The target is Immunity protein 52 domain-containing protein.

Target sequence: MSITNPQVIDIWVIPTWEPSNIVLIISDHLEWGDKAQQGEHLQLLQDKINTYVAFIESGEIYTEIPGALGKSPLIRINGLYELPEQGEFFIDRAAEVLKEVGIRLEFVLDENETIRNM

Starting nanobody (VHH), numbered sequentially along the chain: DVQLVESGGGLVQAGGSLRLSCAASGFTFSSWDMYWGRQAPGKGREWVSGIRAGGGSTAYASSVKGRFTISRDNAKNTLYLQMNNLKPEDTALYYCAKFGLGKDDDGELTMDTYWGQGTQVTVSS

The two are predicted to dock like this:
């Protein structure tokens, strides 16, 4: 239920194969539904992203994750469902904006997607 | 021009209370999440509290939870921090901040980062 709690960092990891990165993961389990539901979902996602940005920019990340000091932040959205067209436009634009302040943003469909897409 | 002006700091004894204010201008205050941060002498900046644009959701650093209350008055473009049961370790320069994804006056998605000049809070034993 992690995207529905906008005040929480869901998961973080420092990948062993890229130890210069700190990855902050948003768990997005929601279906996209119709146009109105997509709008609500995007608002939740924007709120969640802003919480993660504040965690980075305020410096709280270094209090909670001392090993993050000096690492490049990546916000990764792990979604169970493919982005709708509106979601793709939102993520692309947000990624451009965040890149200018040194924060990378990406959406990744869950690695077990083949079962759920059937 | 974006301006954030903090006030309400001062010298207070441990156990005391202070209320900080942040007057905002130059942007649509009600469209942005707002934050308080602090910086103690010789230390880096520390996040203290945040409040959503609509005012309904708040968050606090664990070190201040239960003692500090963030609030906003969108009609007055003002952010507040009520600080109760103050401790010497709360001594710091307190500043408000506007950062994160928001919408500019044209409705376009944007990100801004601005910090006020700060107001000094000194808590003596």
């Amino acid at each position: 239920m992690s995207i529905t709690n906008p005040q929480v960092i869901d998961i973080w990891v420092i990948p062993t194969w890229e130890p210069s990165n700190i990855v902050l993961i948003i768990s997005d389990h929601l279906e996209w539904g119709d146009k109105a539901q997509q709008g609500e979902h995007l608002q939740l996602l924007q709120d969640k992203i802003n919480t993660y940005v504040a965690f980075i920019e305020s410096g709280e990340i270094y209090t909670e994750i001392p090993g993050a000091l000096g690492k490049s932040p990546l916000i990764r959205i792990n979604g169970l469902y493919e982005l709708p067209e509106q979601g793709e436009f939102f993520i692309d634009r947000a990624a451009e904006v965040l890149k200018e302040v040194g924060i990378r943003l990406e959406f990744v469909l869950d690695e077990n997607e083949t079962i759920r897409n059937m | 021009d974006v301006q954030l002006v903090e006030s309400g700091g001062g010298l207070v004894q441990a156990g005391g209370s202070l209320r900080l204010s942040c007057a905002a201008s130059g942007f649509t205050f009600s469209s942005w999440d707002m934050y308080w941060g602090r910086q103690a002498p010789g230390k880096g900046r520390e996040w203290v509290s945040g409040i959503r644009a609509g005012g309904g959701s708040t968050a606090y650093a664990s070190s201040v939870k239960g003692r500090f209350t963030i609030s906003r008055d969108n009609a007055k473009n003002t952010l507040y921090l009520q600080m109760n049961n103050l401790k010497p370790e709360d001594t710091a320069l307190y500043y408000c901040a506007k950062f994160g994804l928001g919408k500019d006056d044209d409705g376009e998605l944007t990100m801004d980062t601005y910090w006020g000049q700060g107001t000094q809070v000194t808590v003596s034993s």

The structures and binding effects described here are model predictions, so experiments might show something different.

The likely effect of F99Y, in the binder's CDR3, is that predicted binding gets far weaker than in the starting design. F99 rests against A54 and E57 on a target helix. Tyrosine adds only a hydroxyl to that ring, yet the candidate cannot be placed reliably on the target, so there are no new contacts to explain the drop. The starting design remains the running best.

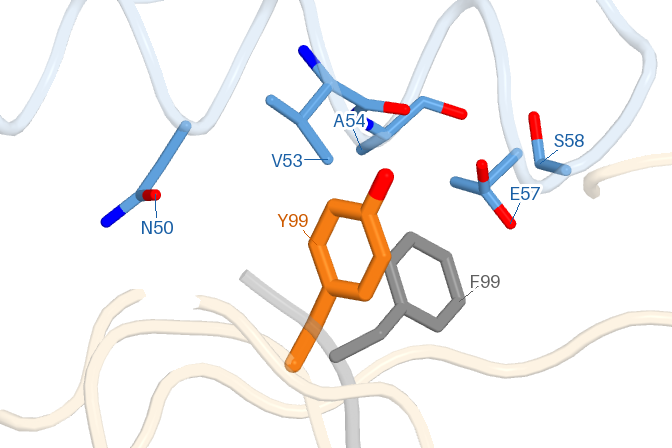
F99Y laid onto the earlier pose near target A54 and E57, with the old side chain gray, the new one orange and target residues blue. Here and below, any dashes link polar atoms that lie close in one sampled model; the description keeps to bonds found in a majority of the models.

Were the binder to take on F99L, the expected result would be a large loss of binding. Leucine keeps the position hydrophobic but replaces the flat ring against target A54 and E57 with a smaller, branched group. It may cover that patch less well, though this candidate has no dependable pose in which to check. The swap is dropped.

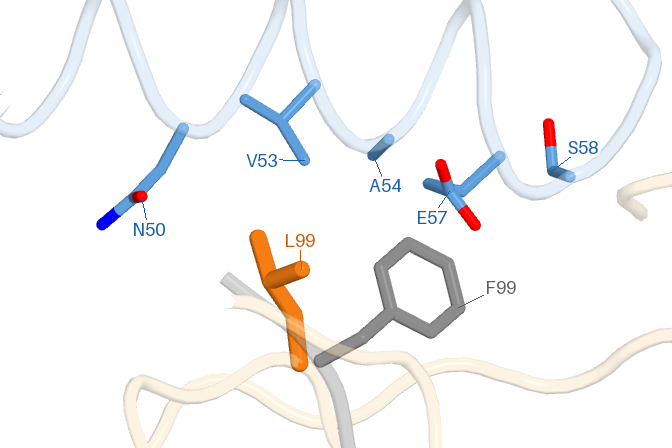
F99L overlaid on the earlier pose, beside target V53, A54 and E57.

Against the target, the D33E form is predicted to perform far worse than the running best. D33, in CDR1, only grazes target N50. Glutamate carries the same charge one carbon farther out, and no convincing bound arrangement emerges. The longer acid might crowd the site or approach the like charge of target D47, but that is conjecture. D33 stays.

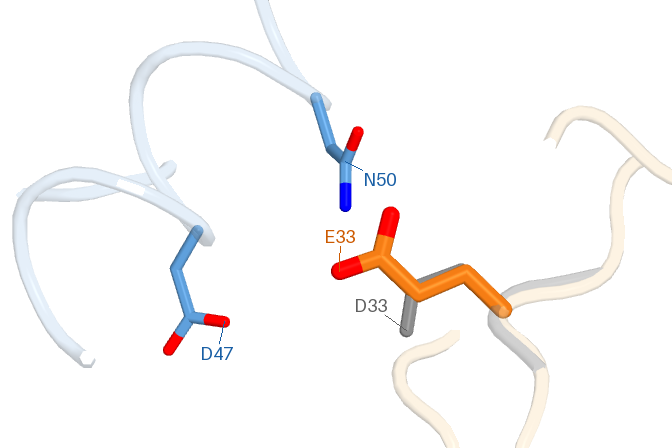
D33E set onto the earlier pose, with target D47 and N50.

It would seem that R52N+G100T leaves modelled affinity for the target far lower. R52, in CDR2, lies along target D47 and hydrogen bonds to target T51 and the backbones of P6 and D47. G100, in CDR3, just brushes target N50 and V53. Asparagine may lack the necessary reach and threonine may crowd the loop, but with both changed and the pose uncertain, neither can be singled out. Neither is kept.

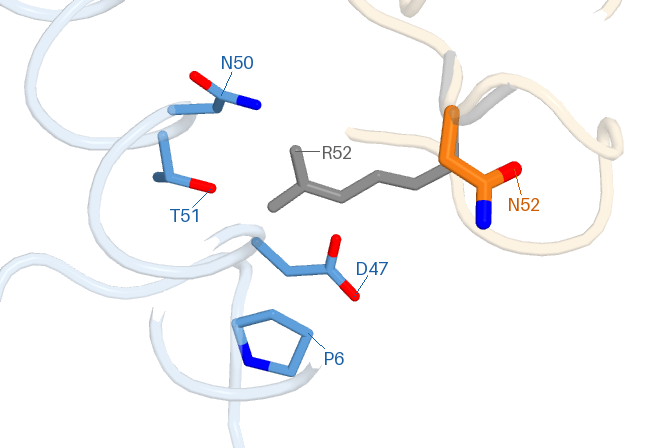
R52N superposed on the earlier pose, among target P6, D47 and T51.

With R52K+F99G, computed binding suffers badly. Lysine keeps the positive charge near target D47 but lacks arginine's broad hydrogen-bonding head, while glycine removes the ring that covers target A54 and E57. The candidate has no trustworthy pose. Weakening CDR2 and CDR3 contacts together is a plausible cause, and the running best is unchanged.

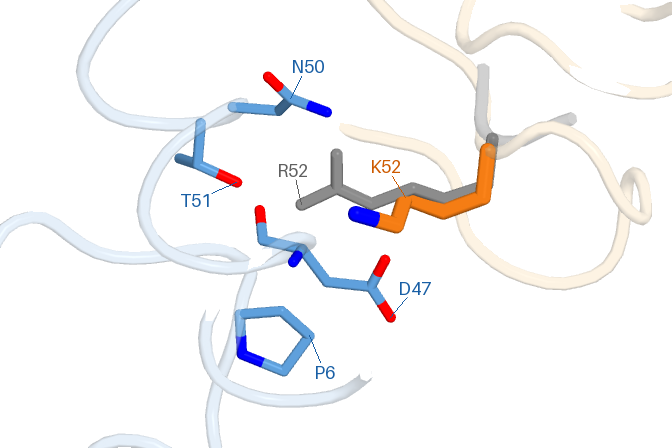
R52K with target P6, D47, N50 and T51.

The likely effect of T110V is weaker predicted binding. T110 makes only glancing contact with target V97, but it sits in CDR3 between L109 and M111, which both press against the target. Valine is similar in size, with a methyl where the hydroxyl was. That hydroxyl may help hold the loop's shape, although the new pose is too uncertain to tell. Threonine is retained.

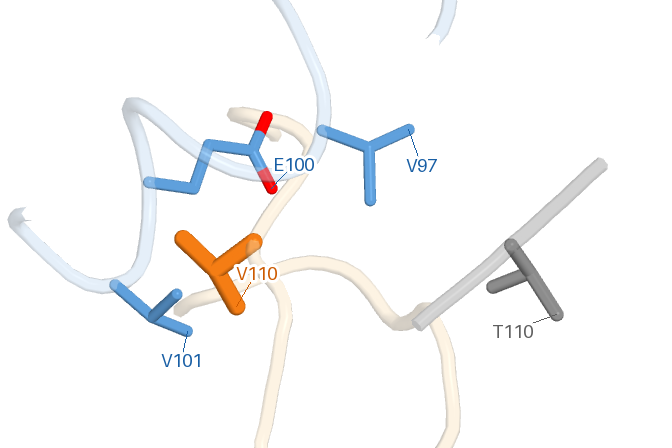
T110V laid onto the earlier pose, near target V97, E100 and V101.

Were the binder to take on G54S+T113R, the expected result would be a large improvement in binding. Neither G54 in CDR2 nor T113 in CDR3 has a steady target contact, and the new S54 has none either. R113, however, forms a salt bridge with target E57 and lies against both E57 and V101. Arginine suits a spot where an acid borders a hydrophobic patch, since it has a charged tip on an aliphatic stem. The contacts point toward R113, but the swaps are not tested separately. Both enter the running best.

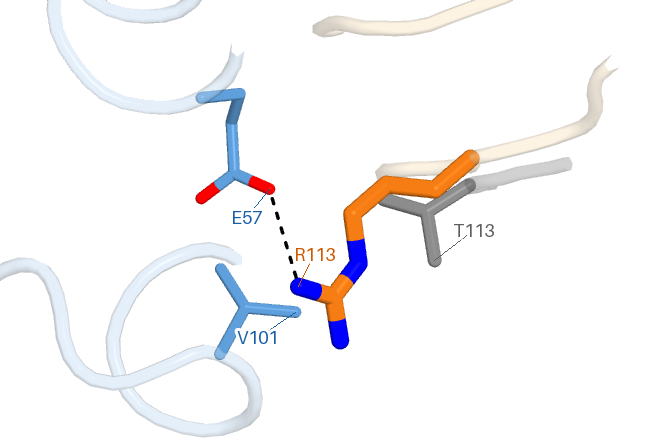
T113R beside target E57 and V101.

Against the target, the R52K+F99S form is predicted to perform worse than the new running best. K52 still touches target D47 and hydrogen bonds to its backbone and to T51, but it lacks the salt bridge that R52 makes with D47 in the running best. S99 gives up the ring's packing against target A54 and only skims V53 and E57. Either loss could account for the result, and the pair is set aside.

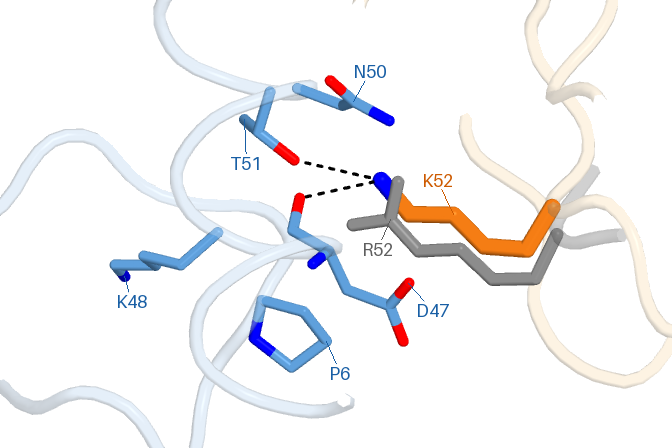
R52K among target P6, D47, K48 and T51.

It would seem that G55S leaves computed affinity higher. Neither glycine nor serine at this CDR2 position contacts the target steadily. The neighboring S54, though, now packs against target Q43 and hydrogen bonds to D47, while binder R113 loses its packing against target E57. Serine allows fewer backbone conformations than glycine, so it may settle the loop with S54 facing the target. G55S is carried forward.

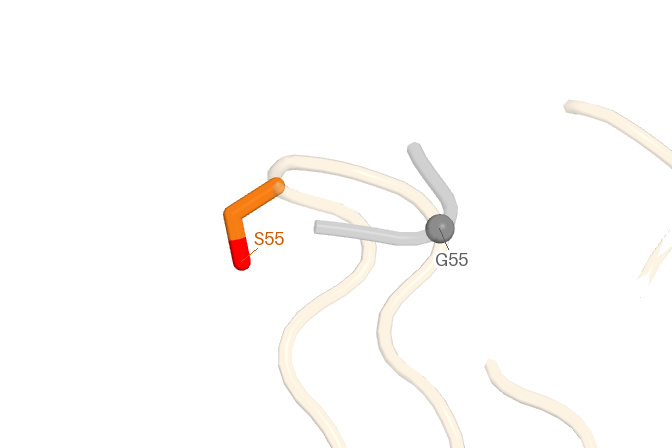
G55S, with the old binder laid onto the new pose and no target residue near enough to draw.

On the matter of L109Y, predicted binding suffers. L109, in CDR3, nestles against target F90, R93 and A94 and makes a backbone hydrogen bond to R93. Tyrosine still touches F90 and R93 but loses A94 and the hydrogen bond. Nearby, contact with target L98 passes from binder L101 to M111. The longer, rigid ring probably cannot sit as close to the helix, and leucine stays.

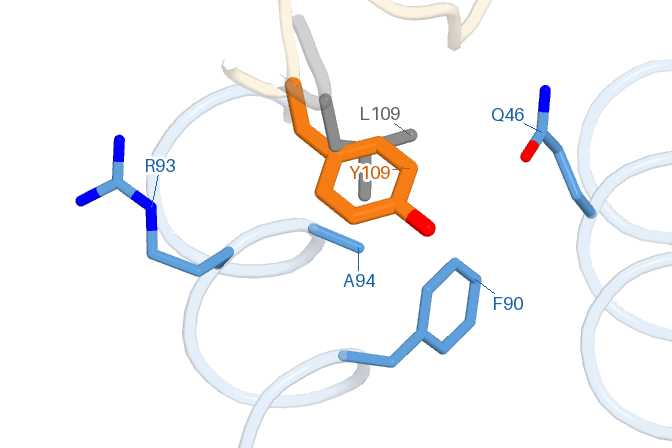
L109Y against target F90, R93 and A94.

The likely effect of G102H+M111Y, both in CDR3, is that modelled binding gets weaker. Position 102 scarcely reaches target Q46 with either residue. Y111 keeps methionine's contact with target V101, trades V97 for V53 and L98, and hydrogen bonds to E57. Binder W47 also picks up target E60. However, binder D33 loses a hydrogen bond to target N50, and R52 loses both its packing against target D47 and its bond to that residue's backbone. The added bulk may shift the binder away from these polar partners, though either swap could be responsible. Both are dropped.

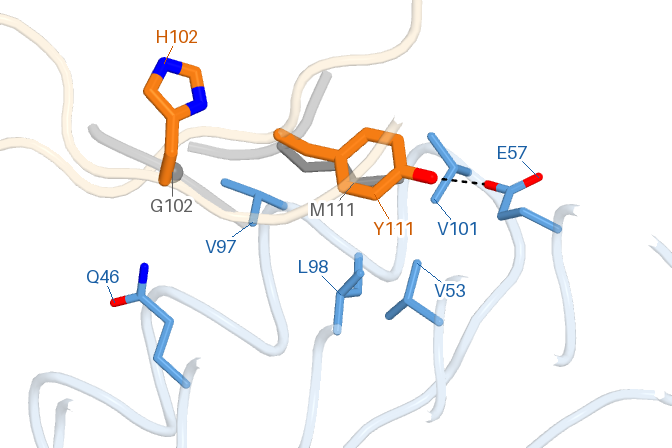
G102H+M111Y with target Q46, V53, E57, V97, L98 and V101.

Were the binder to take on T58N, the expected result would be about the same binding. T58, in CDR2, lightly brushes target Q7. N58 makes a backbone hydrogen bond to Q7, and binder A59 comes to rest against the same residue. These contacts appear to add little, perhaps because they mostly replace interactions with water. The running best keeps T58.

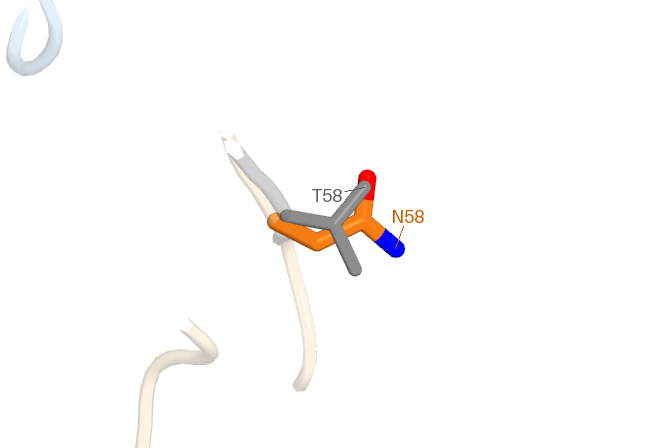
T58N, with no target residue close enough to be shown.

Against the target, the R52W form is predicted to perform far worse than the running best. Tryptophan keeps the packing and the backbone hydrogen bond at target D47 but loses arginine's bonds to target T51 and the P6 backbone. New packing appears, with binder W52 and A59 against target Q7 and binder F99 against target V53. It apparently cannot replace a positive charge and a fan of hydrogen-bond donors at this acidic, polar site. R52 stays.

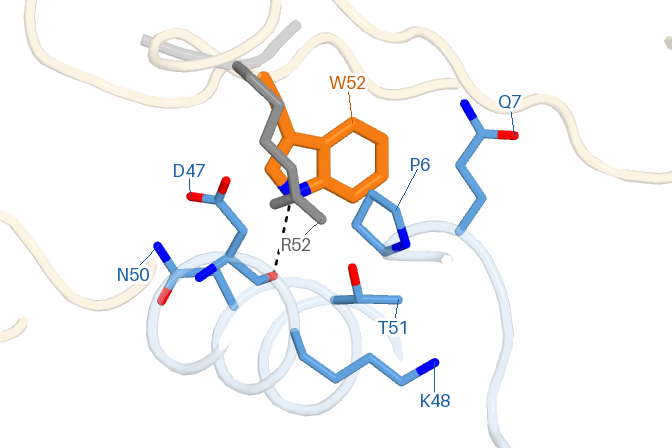
R52W near target P6, Q7, D47 and T51.

It would seem that F99Y, now made on the design carrying G54S+G55S+T113R, leaves predicted affinity higher. Y99 lies against target A54 and E57 just as phenylalanine does, with no hydrogen bond to the target from its hydroxyl. The differences are elsewhere: framework residue W47 gains packing and a backbone hydrogen bond with target E60, binder M111 gains target L98, and binder L101 loses a backbone hydrogen bond to target Q46. This suggests a small reseating of the binder. The same swap fares far worse in the starting design, so its effect seems to depend on the swaps adopted since. F99Y joins the running best.

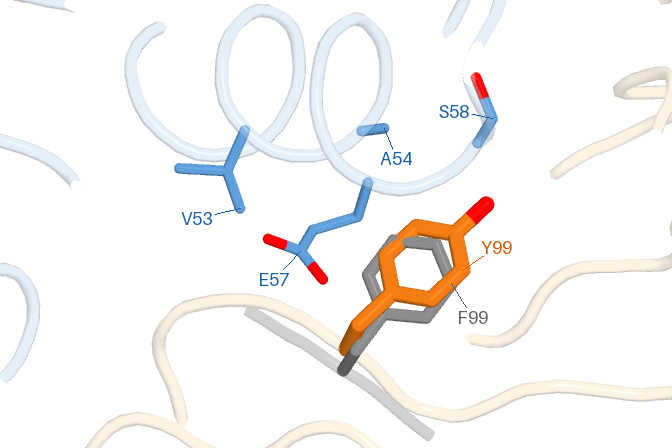
F99Y alongside target V53, A54, E57 and S58.

With R52H, computed binding suffers severely. Histidine still touches target D47 and hydrogen bonds to T51, but the bond to the D47 backbone is gone. That is a modest change in contacts for so large a drop. Histidine is shorter than arginine and mostly uncharged at neutral pH, so lost reach and weaker attraction to D47 may both contribute. The swap is not kept.

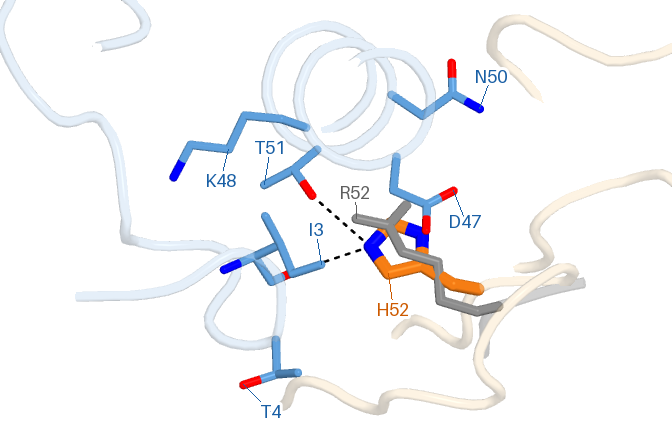
R52H with target D47, K48, N50 and T51.

The likely effect of M111W is far weaker predicted binding. M111 fits among target V53, V97, L98 and V101, and tryptophan keeps all but V53. Binder W47 also loses its backbone hydrogen bond to target E60, and R113 comes away from target V101. The rigid indole probably props open a site to which flexible methionine can conform. Methionine is retained.

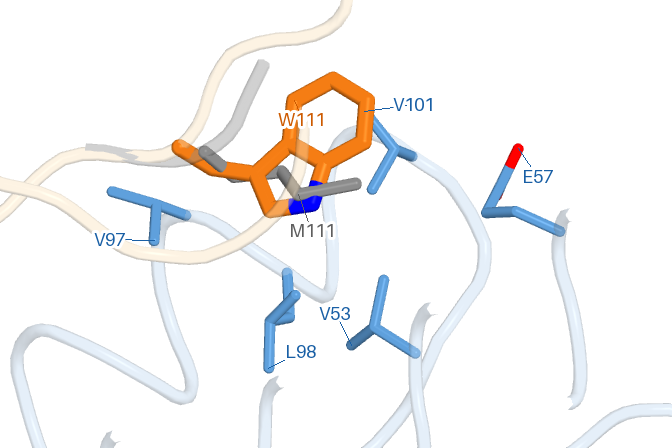
M111W among target V53, V97, L98 and V101.

The best design overall carries G54S+G55S+F99Y+T113R. It is predicted to bind far better than the starting design, and its interface is modelled with confidence.

Final sequence: DVQLVESGGGLVQAGGSLRLSCAASGFTFSSWDMYWGRQAPGKGREWVSGIRASSGSTAYASSVKGRFTISRDNAKNTLYLQMNNLKPEDTALYYCAKYGLGKDDDGELTMDRYWGQGTQVTVSS

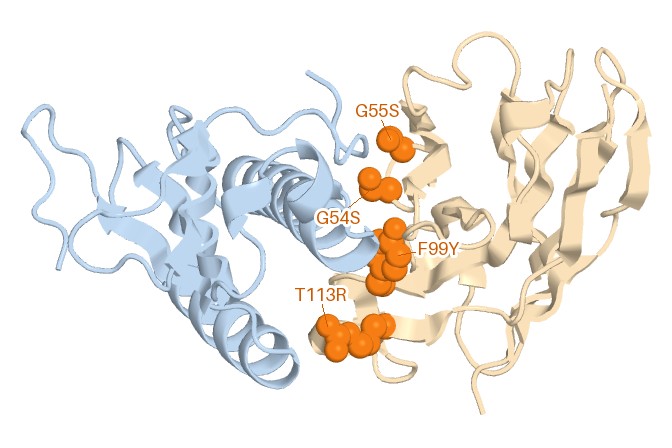
The whole final complex, with the target pale blue, the binder pale orange and the side chains of G54S+G55S+F99Y+T113R as orange spheres.

On this target's hydrophobic helical surface, the predictions favor aliphatic side chains of moderate size in CDR3. Binder L101 meets target Q46, I49 and L98, L109 meets target F90, R93 and A94, and M111 sits among target V53, V97, L98 and V101. Aromatic rings suit the adjoining stretch, with binder Y35 and Y99 over target A54 and framework W47 against target S58 and E60. Tyrosine is preferred to phenylalanine at 99 only in the design that already has the other retained swaps.

At the target's acids D47 and E57, the predictions favor arginine: binder R52 hydrogen bonds to target T51 and the D47 backbone, and R113, adopted together with S54, pairs with target E57. Small polar residues suit the CDR2 loop, where S54 reaches target Q43 and D47 and S55 seems to help indirectly. The swaps to avoid are those that replace R52, lengthen D33, put valine in place of T110, shrink the side chain at 99 or bring large rings to 109 or 111.